# Designing a Minibinder for a Streptomyces Regulator

Our target was a transcriptional regulator from an unclassified Streptomyces, or possibly one domain of it. The site was a largely helical surface, with hydrophobic side chains bordered by charged ones.

Target sequence: MAMIAERGLEQLTMAALGREVGMSSGHLIYYFRSKDELLLRTLEWSEGRLGTERARLLARPGSARERLDAYVGLYVPGGHRDPHWTLWLEVWNRSQNAGTDARDRQAAIEGAWHRDLVALLAEGISRGEFRRVDPDRYATRLRALLDGLSTHVAIGLRGTGRPQVLAHVEEFLAETLLADV

We started from this 69-residue binder: MKFEFDEFFEKYEDLEEIAEEFESDEEFIEYLFENYSPEFVLLYATLKYILGMISEETFRRIIKKLRER

Here is the predicted structure of the unmutated complex.
């Protein structure tokens, strides 16, 4: 599928846009030198705020299971055109041409989600709430499932709303993590 | 000095809280130019355009208005 609305913008650099409107000396334009940098900085900002909220949710008292439910709830978009998931989809769309720095910054963001999930899984296993699985391998698989289902919600595929996705994830957890504990 | 990124994103967040309250593109564009610096307007519009949240037509109108100042 072709990219929807960005073909014209991809021909113009931030520097060219700045010159077009008489702003070559702006500090923000200097820091946002490319459309890819603007997008990645926006994602980093959004993820910083989500990271703070994730830490708060994971620090709550209660079972590891309850905190896992909160983690999943924060991960999955609210619906079609969810602003945070729209950022991620655009970053992924551009990744094939990304340089090493951009890929490292993206990986750091994704790694923070991964490490938090691994820690939570390990805790739940230790407390007897979760089946004894390899936490890193399980986290990889669960996040792949979350990413796939979340993409469906964010792009508006029929029959893929937040409640349906949460139900799919709950069933997966019941079958793979909570059974025979 | 406060980092330029922090200032940009504070204003971005404030604007996003009210963005859906505007009845037309014309009303929204006028609000942008009345309340934000030209540099912010350029960056905001560019971001919204690459995310597919404003049309190419709306983006070009903003650029034209920026140029006309």
């Amino acid at each position: 599928m072709a990219m929807i609305a960005e073909r014209g913008l991809e021909q113009l650099t931030m520097a060219a846009l700045g010159r077009e409107v008489g702003m070559s000396s702006g500090h923000l334009i200097y820091y946002f030198r490319s459309k890819d940098e603007l997008l990645l900085r926006t994602l980093e900002w959004s993820e910083g705020r989500l990271g703070t909220e994730r830490a708060r949710l994971l620090a709550r008292p209660g079972s590891a299971r309850e905190r896992l439910d909160a983690y999943v709830g924060l991960y999955v978009p609210g619906g079609h055109r969810d602003p945070h998931w729209t950022l991620w989809l655009e970053v992924w769309n551009r990744s094939q041409n990304a340089g090493t720095d951009a890929r490292d910054r993206q990986a750091a963001i994704e790694g923070a989600w991964h490490r938090d999930l691994v820690a939570l899984l390990a805790e739940g296993i230790s407390r007897g709430e979760f089946r004894r699985v390899d936490p890193d391998r399980y986290a990889t698989r669960l996040r792949a499932l979350l990413d796939g289902l979340s993409t469906h919600v964010a792009i508006g595929l029929r029959g893929t709303g937040r409640p349906q996705v949460l139900a799919h994830v709950e069933e997966f957890l019941a079958e793979t993590l909570l059974a025979d504990v | 000095m406060k980092f330029e990124f922090d200032e940009f994103f504070e204003k971005y967040e404030d604007l996003e809280e009210i963005a859906e309250e505007f009845e037309s593109d014309e009303e929204f564009i006028e609000y942008l130019f009345e309340n934000y610096s030209p540099e912010f307007v350029l960056l905001y519009a560019t971001l919204k355009y690459i995310l597919g949240m404003i049309s190419e037509e709306t983006f070009r109108r903003i650029i034209k208005k920026l140029r006309e100042r």

Every structure and effect here came from computer predictions, and none was measured. Each round altered the best design so far, which I'll call the parent.

## Helix 4 and the target's glutamates

We began with E56R, in the binder's helix 4, where the glutamate had no steady target contact. Compared with the parent, predicted binding was better, and we kept the change. The arginine formed a salt bridge with target E10, so the gain plausibly came from replacing a like charge with an opposite one.

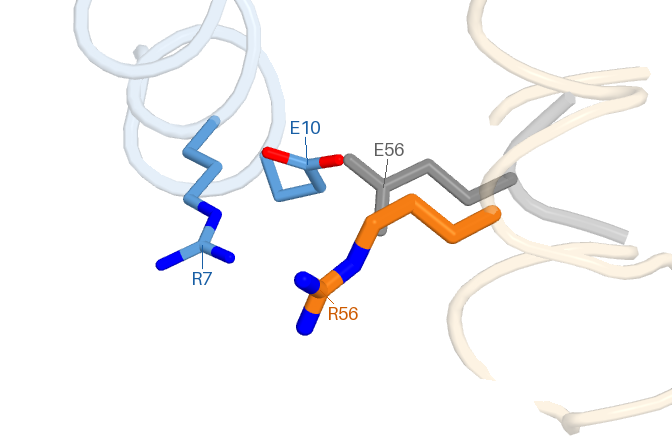
E56R beside target R7 and E10, with the old side chain gray, the new one orange and target residues blue. Each close-up shows one of several predicted models, with close polar atoms joined by dashes; the discussion ignores those that don't recur across predictions.

Next came R67K, farther along that helix. The arginine lay against target E20 and V21 and formed a salt bridge with E20. The computed verdict on binding was no real difference, so the parent stayed. Lysine preserved all those contacts, suggesting that either positive side chain could serve.

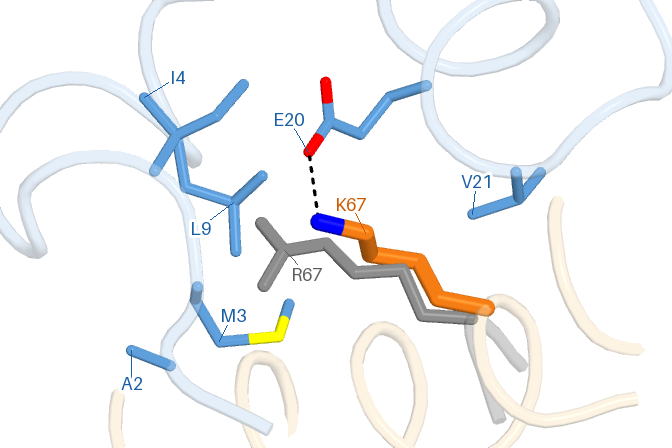
R67K with nearby target residues, including E20 and V21.

## Helix 3 and the loop beyond it

Round three tried E39W in helix 3. This glutamate touched target G26, L28 and I29, and hydrogen-bonded to the backbone of target H27, L28 and I29. Against the parent, the variant lost heavily on predicted affinity. No reliable bound arrangement emerged. Tryptophan cannot accept hydrogen bonds as a carboxylate does, and its bulk may also have interfered.

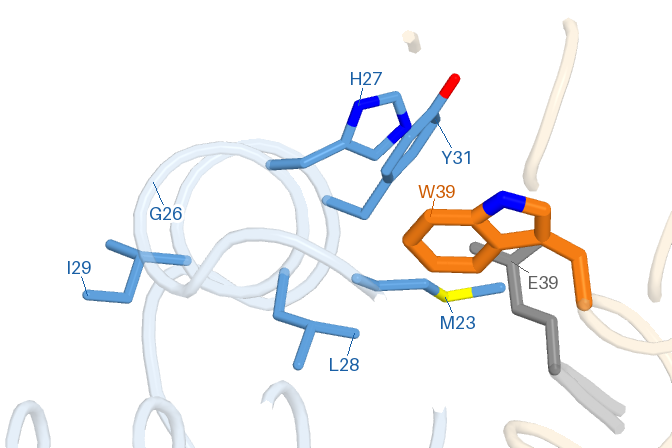
E39W near target G26, H27, L28 and I29.

In the loop after helix 3, we tried M53F, where the methionine touched only target T86. Following this change, the complex showed improved modelled binding, and it became the parent. Phenylalanine reached target R81 and P83 as well as T86, its broad ring probably covering that patch more fully. Binder K64 also gained a salt bridge with target E6.

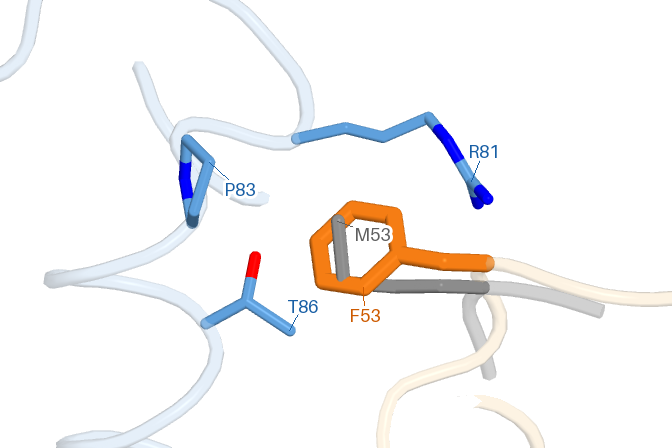
M53F beside target R81, P83 and T86.

## The packing faces of helices 4 and 3

Then came F59T+I63W in helix 4. Binder F59 rested on target E10 and L17, and binder I63 on target L9. The pair was predicted to be strongly detrimental. Threonine kept only L17, while tryptophan met target M14, L17, G18, V21 and M23. The binder shifted, and its N-terminal end lost contacts with target H27 and Y31. Moving bulk between these positions may have spoiled the fit, though we could not separate the changes.

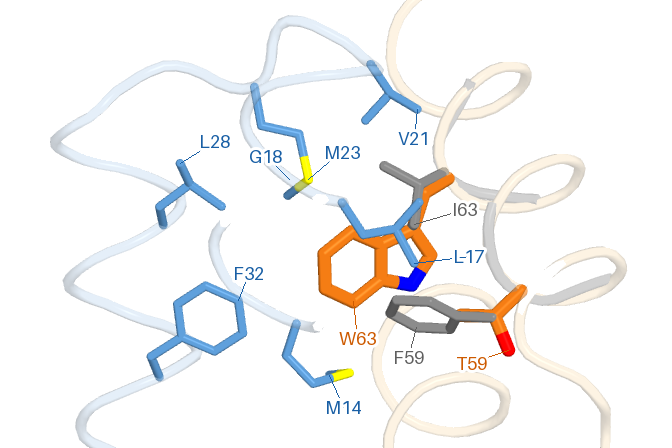
F59T+I63W near target M14, L17, V21 and M23, with the old binder laid onto the new pose.

Round six tried E39T, replacing the glutamate that lay along target G26 through I29 and hydrogen-bonded to the backbone there. When we examined predicted binding, the result was a loss relative to the parent. Threonine touched target L28 and I29 but made none of the hydrogen bonds, perhaps because it was too short.

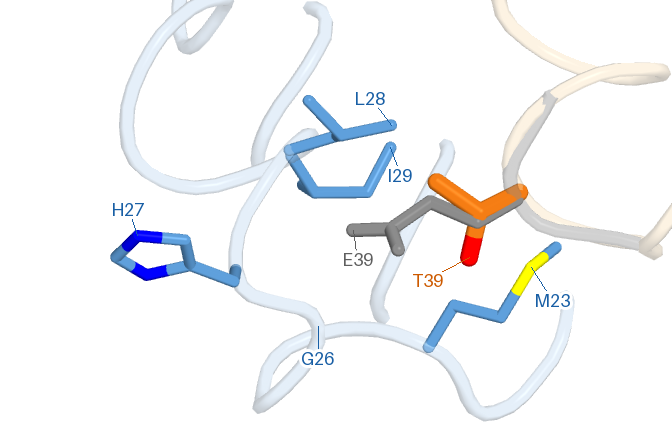
E39T near target G26, H27, L28 and I29.

E39I replaced that same backbone-binding glutamate with a hydrophobic residue. Set beside the parent, it was worse in computed binding. Isoleucine touched only target L28. All three replacements lacked the carboxylate, so its hydrogen bonds to the target backbone were probably what this position contributed.

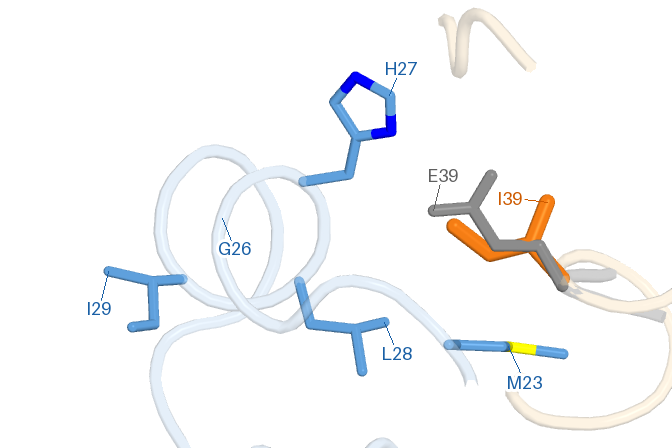
E39I near target G26, H27, L28 and I29.

## Helix 1 and the target's aromatic residues

Round eight combined F5K+E13F in helix 1. Binder F5 packed against target Y31, F32 and R41, while binder E13 touched target W45 and formed a salt bridge with target R49. The verdict was that predicted binding worsened greatly. The model could not place the binder with confidence. Losing the aromatic packing, the charge pair or both could have been responsible.

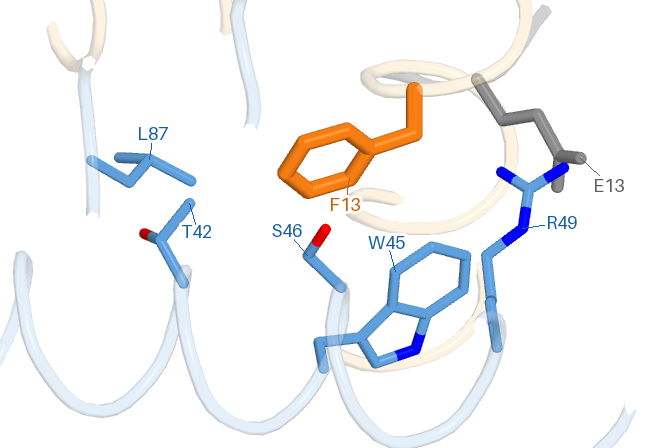
The E13F change from F5K+E13F, near target T42, W45 and R49.

## The far end of helix 3

With I50Y, we replaced an isoleucine touching target K35, L39 and E90. Against the parent, this variant fell far behind on predicted affinity. Tyrosine kept K35 and L39 and hydrogen-bonded to target R94, but binder T46 lost target L38, and binder R56 and F59 lost their packing on target E10. The larger ring may have disturbed its neighbours more than a hydrogen bond could repay.

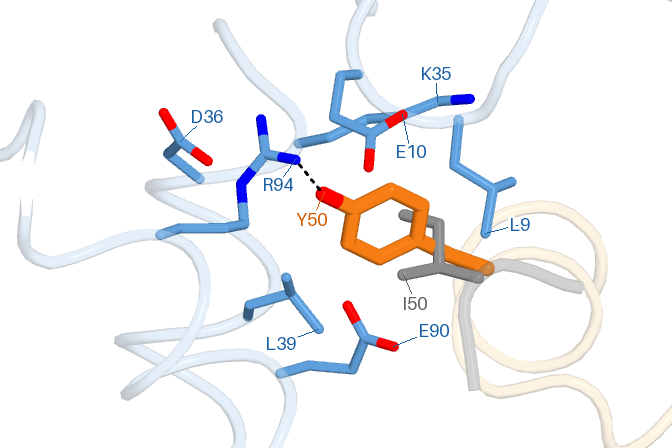
I50Y among target K35, L39, E90 and R94.

One turn earlier, L47K replaced a leucine lying against target L38 and T42. Following this change, modelled binding was severely impaired. The prediction settled on no dependable complex. A likely reason was the cost of burying a charge where leucine had supplied a nonpolar surface.

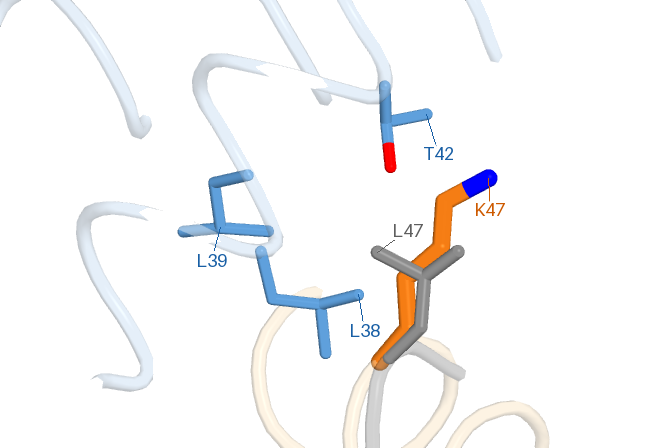
L47K beside target L38, L39 and T42.

## The binder's N-terminal end

Round eleven paired M1P+E4K. Binder M1 touched target Y31, and binder E4, in helix 1, touched target H27 and Y31 and hydrogen-bonded to H27. The prediction judged the pair beneficial, and we carried both forward. Proline kept Y31, while the lysine and binder F5 now rested on target L28. Binder F8 lost target L28 and F32. Helix 1 may have settled more favorably, but neither change could be credited alone.

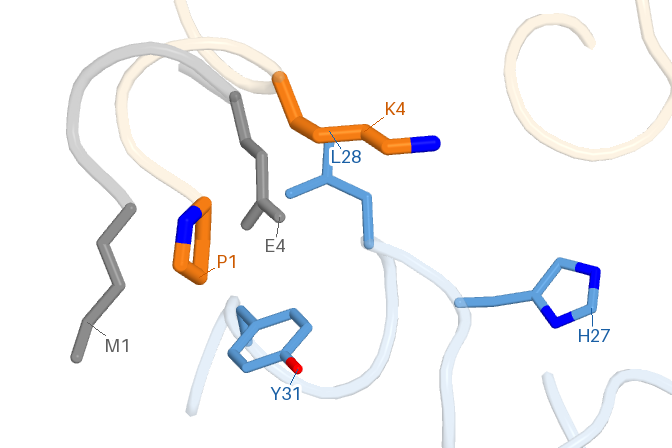
M1P+E4K beside target H27, L28 and Y31.

Next was F3I+F5P, also in helix 1. Binder F3 had no steady target contact, whereas binder F5 touched target L28, Y31, F32 and R41. For predicted binding, the result was a large loss relative to the parent. No trustworthy placement was found. Proline removed an aromatic ring and could have distorted the helix, though this round did not isolate it.

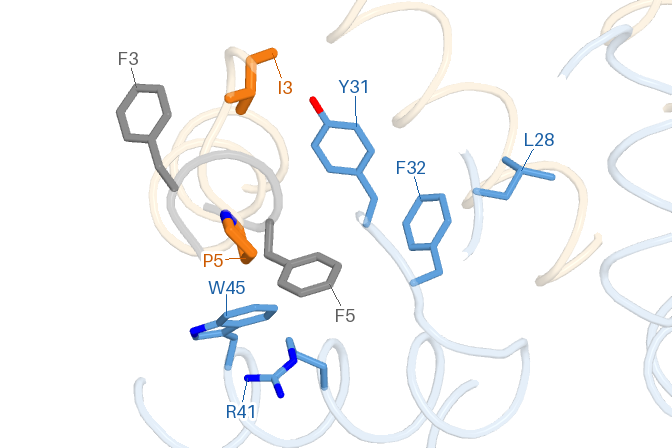
F3I+F5P near target L28, Y31, F32 and R41.

We then tried F3I alone, replacing just the phenylalanine without a steady target partner. Relative to the parent, computed binding was worse. Isoleucine had no steady partner either, so direct contacts did not explain this. Binder K4 and F5 lost target L28, hinting at an indirect effect on helix 1. The smaller loss suggested that F5P had added harm in the previous round.

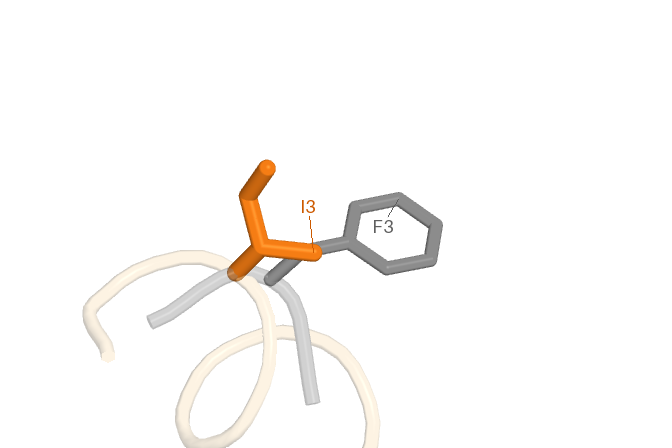
F3I, with no target residue close enough to be drawn.

## Helix 3 with changes in neighbouring helices

Round fourteen tried F3I+T46I. Binder F3 again lacked a steady target contact, and binder T46, in helix 3, touched target L38. The modelled verdict was greatly worsened binding. I46 met target L17 and F32 instead, the binder shifted, and its F5 lost target L28 and Y31. Since F3I alone had cost less, the larger side chain at 46 probably added to the loss.

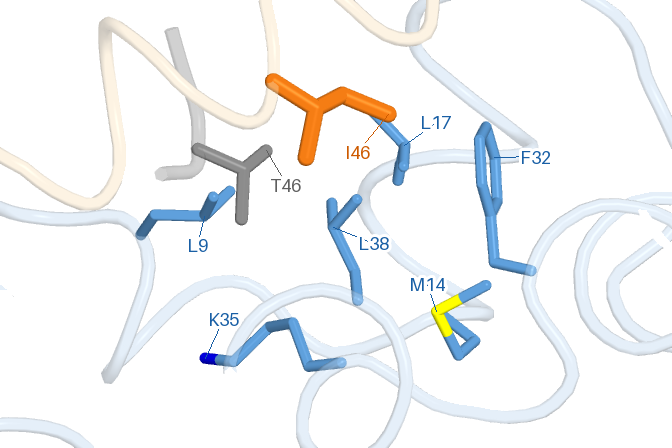
The T46I change from F3I+T46I, near target L17, F32 and L38.

We also tried I50E+E57D. Binder I50 touched target K35, L39 and E90, while binder E57, in helix 4, made no steady contact. Against the parent, the variant roughly tied on predicted affinity, and was not kept. Glutamate retained K35 and L39 and formed salt bridges with target K35 and R94; the aspartate found no steady partner. The new charge pairs may have offset lost hydrophobic packing. Position 50 seemed to accommodate a flexible acid better than a bulky ring.

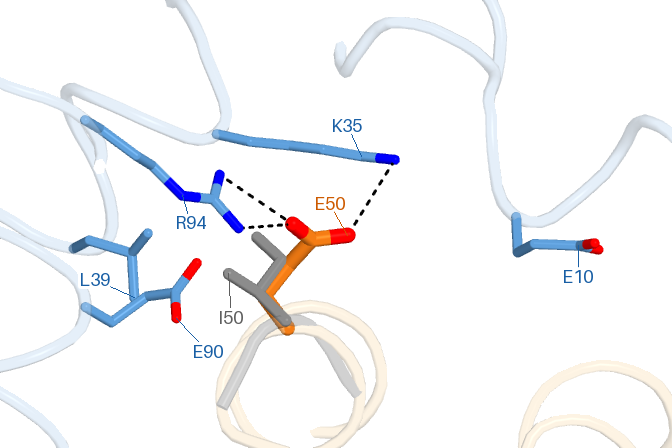
The I50E change from I50E+E57D, among target K35, L39, E90 and R94.

Round sixteen combined L43N+R67K. Binder L43, in helix 3, packed against target L28, I29 and F32, and binder R67 touched target V21 and formed its salt bridge with target E20. Following these changes, predicted binding was badly impaired. The binder shifted, asparagine only grazed target L38, and lysine touched target V21 and hydrogen-bonded to its backbone, without the salt bridge. R67K had been neutral in an earlier parent, so the polar residue in a hydrophobic patch was the likelier cause.

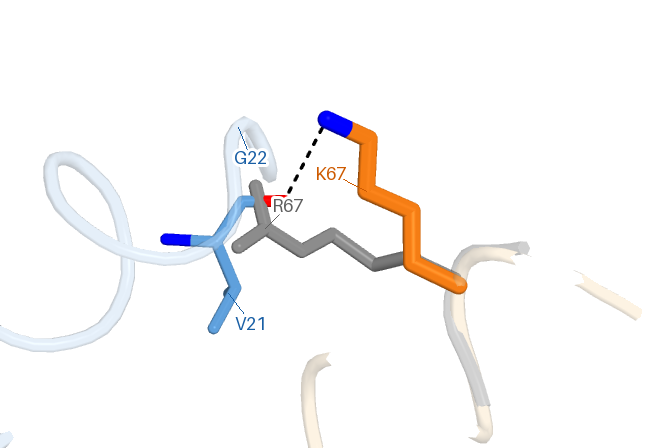
The R67K change from L43N+R67K, near target V21 and G22, with the old binder laid onto the new pose.

## What this target wants

The best design came from round eleven and carried M1P+E4K+M53F+E56R. It had a confidently modelled interface and far better predicted binding than the start.

Its sequence was: PKFKFDEFFEKYEDLEEIAEEFESDEEFIEYLFENYSPEFVLLYATLKYILGFISRETFRRIIKKLRER

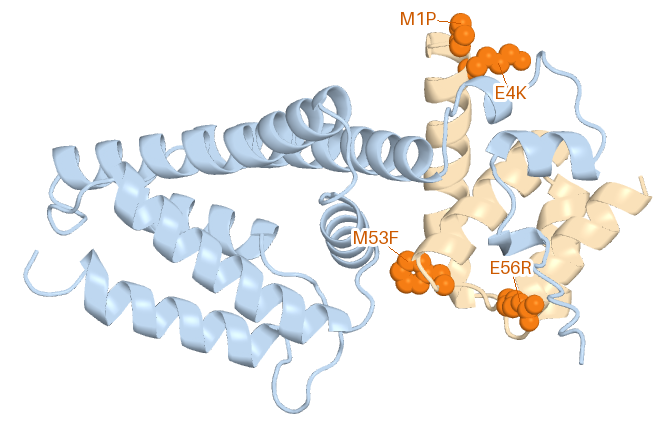
The final complex, with the target pale blue, the binder pale orange and side chains that differ from the start as orange spheres.

The predictions favored a hydrophobic centre, with binder L43 against target L28, I29 and F32, binder L47 against target L38 and T42, and a small residue at binder 46. They favored aromatic rings at binder 5, near target Y31 and F32, and at binder 53, over target R81, P83 and T86. The evidence for positions 5, 43 and 46 came from combined changes, as did that for keeping binder F59 and I63 and adopting P1 and K4.

Around that centre, they favored glutamate at binder 39 for the target backbone near L28, arginine at 56 facing target E10, and either positive residue at 67 facing target E20. Binder E13 also kept its salt bridge with target R49.

They argued against polar or charged replacements in the hydrophobic centre, extra bulk at binder 46 or 50, and proline at 5. They also favored retaining binder F3, even though it made no steady contact with the target.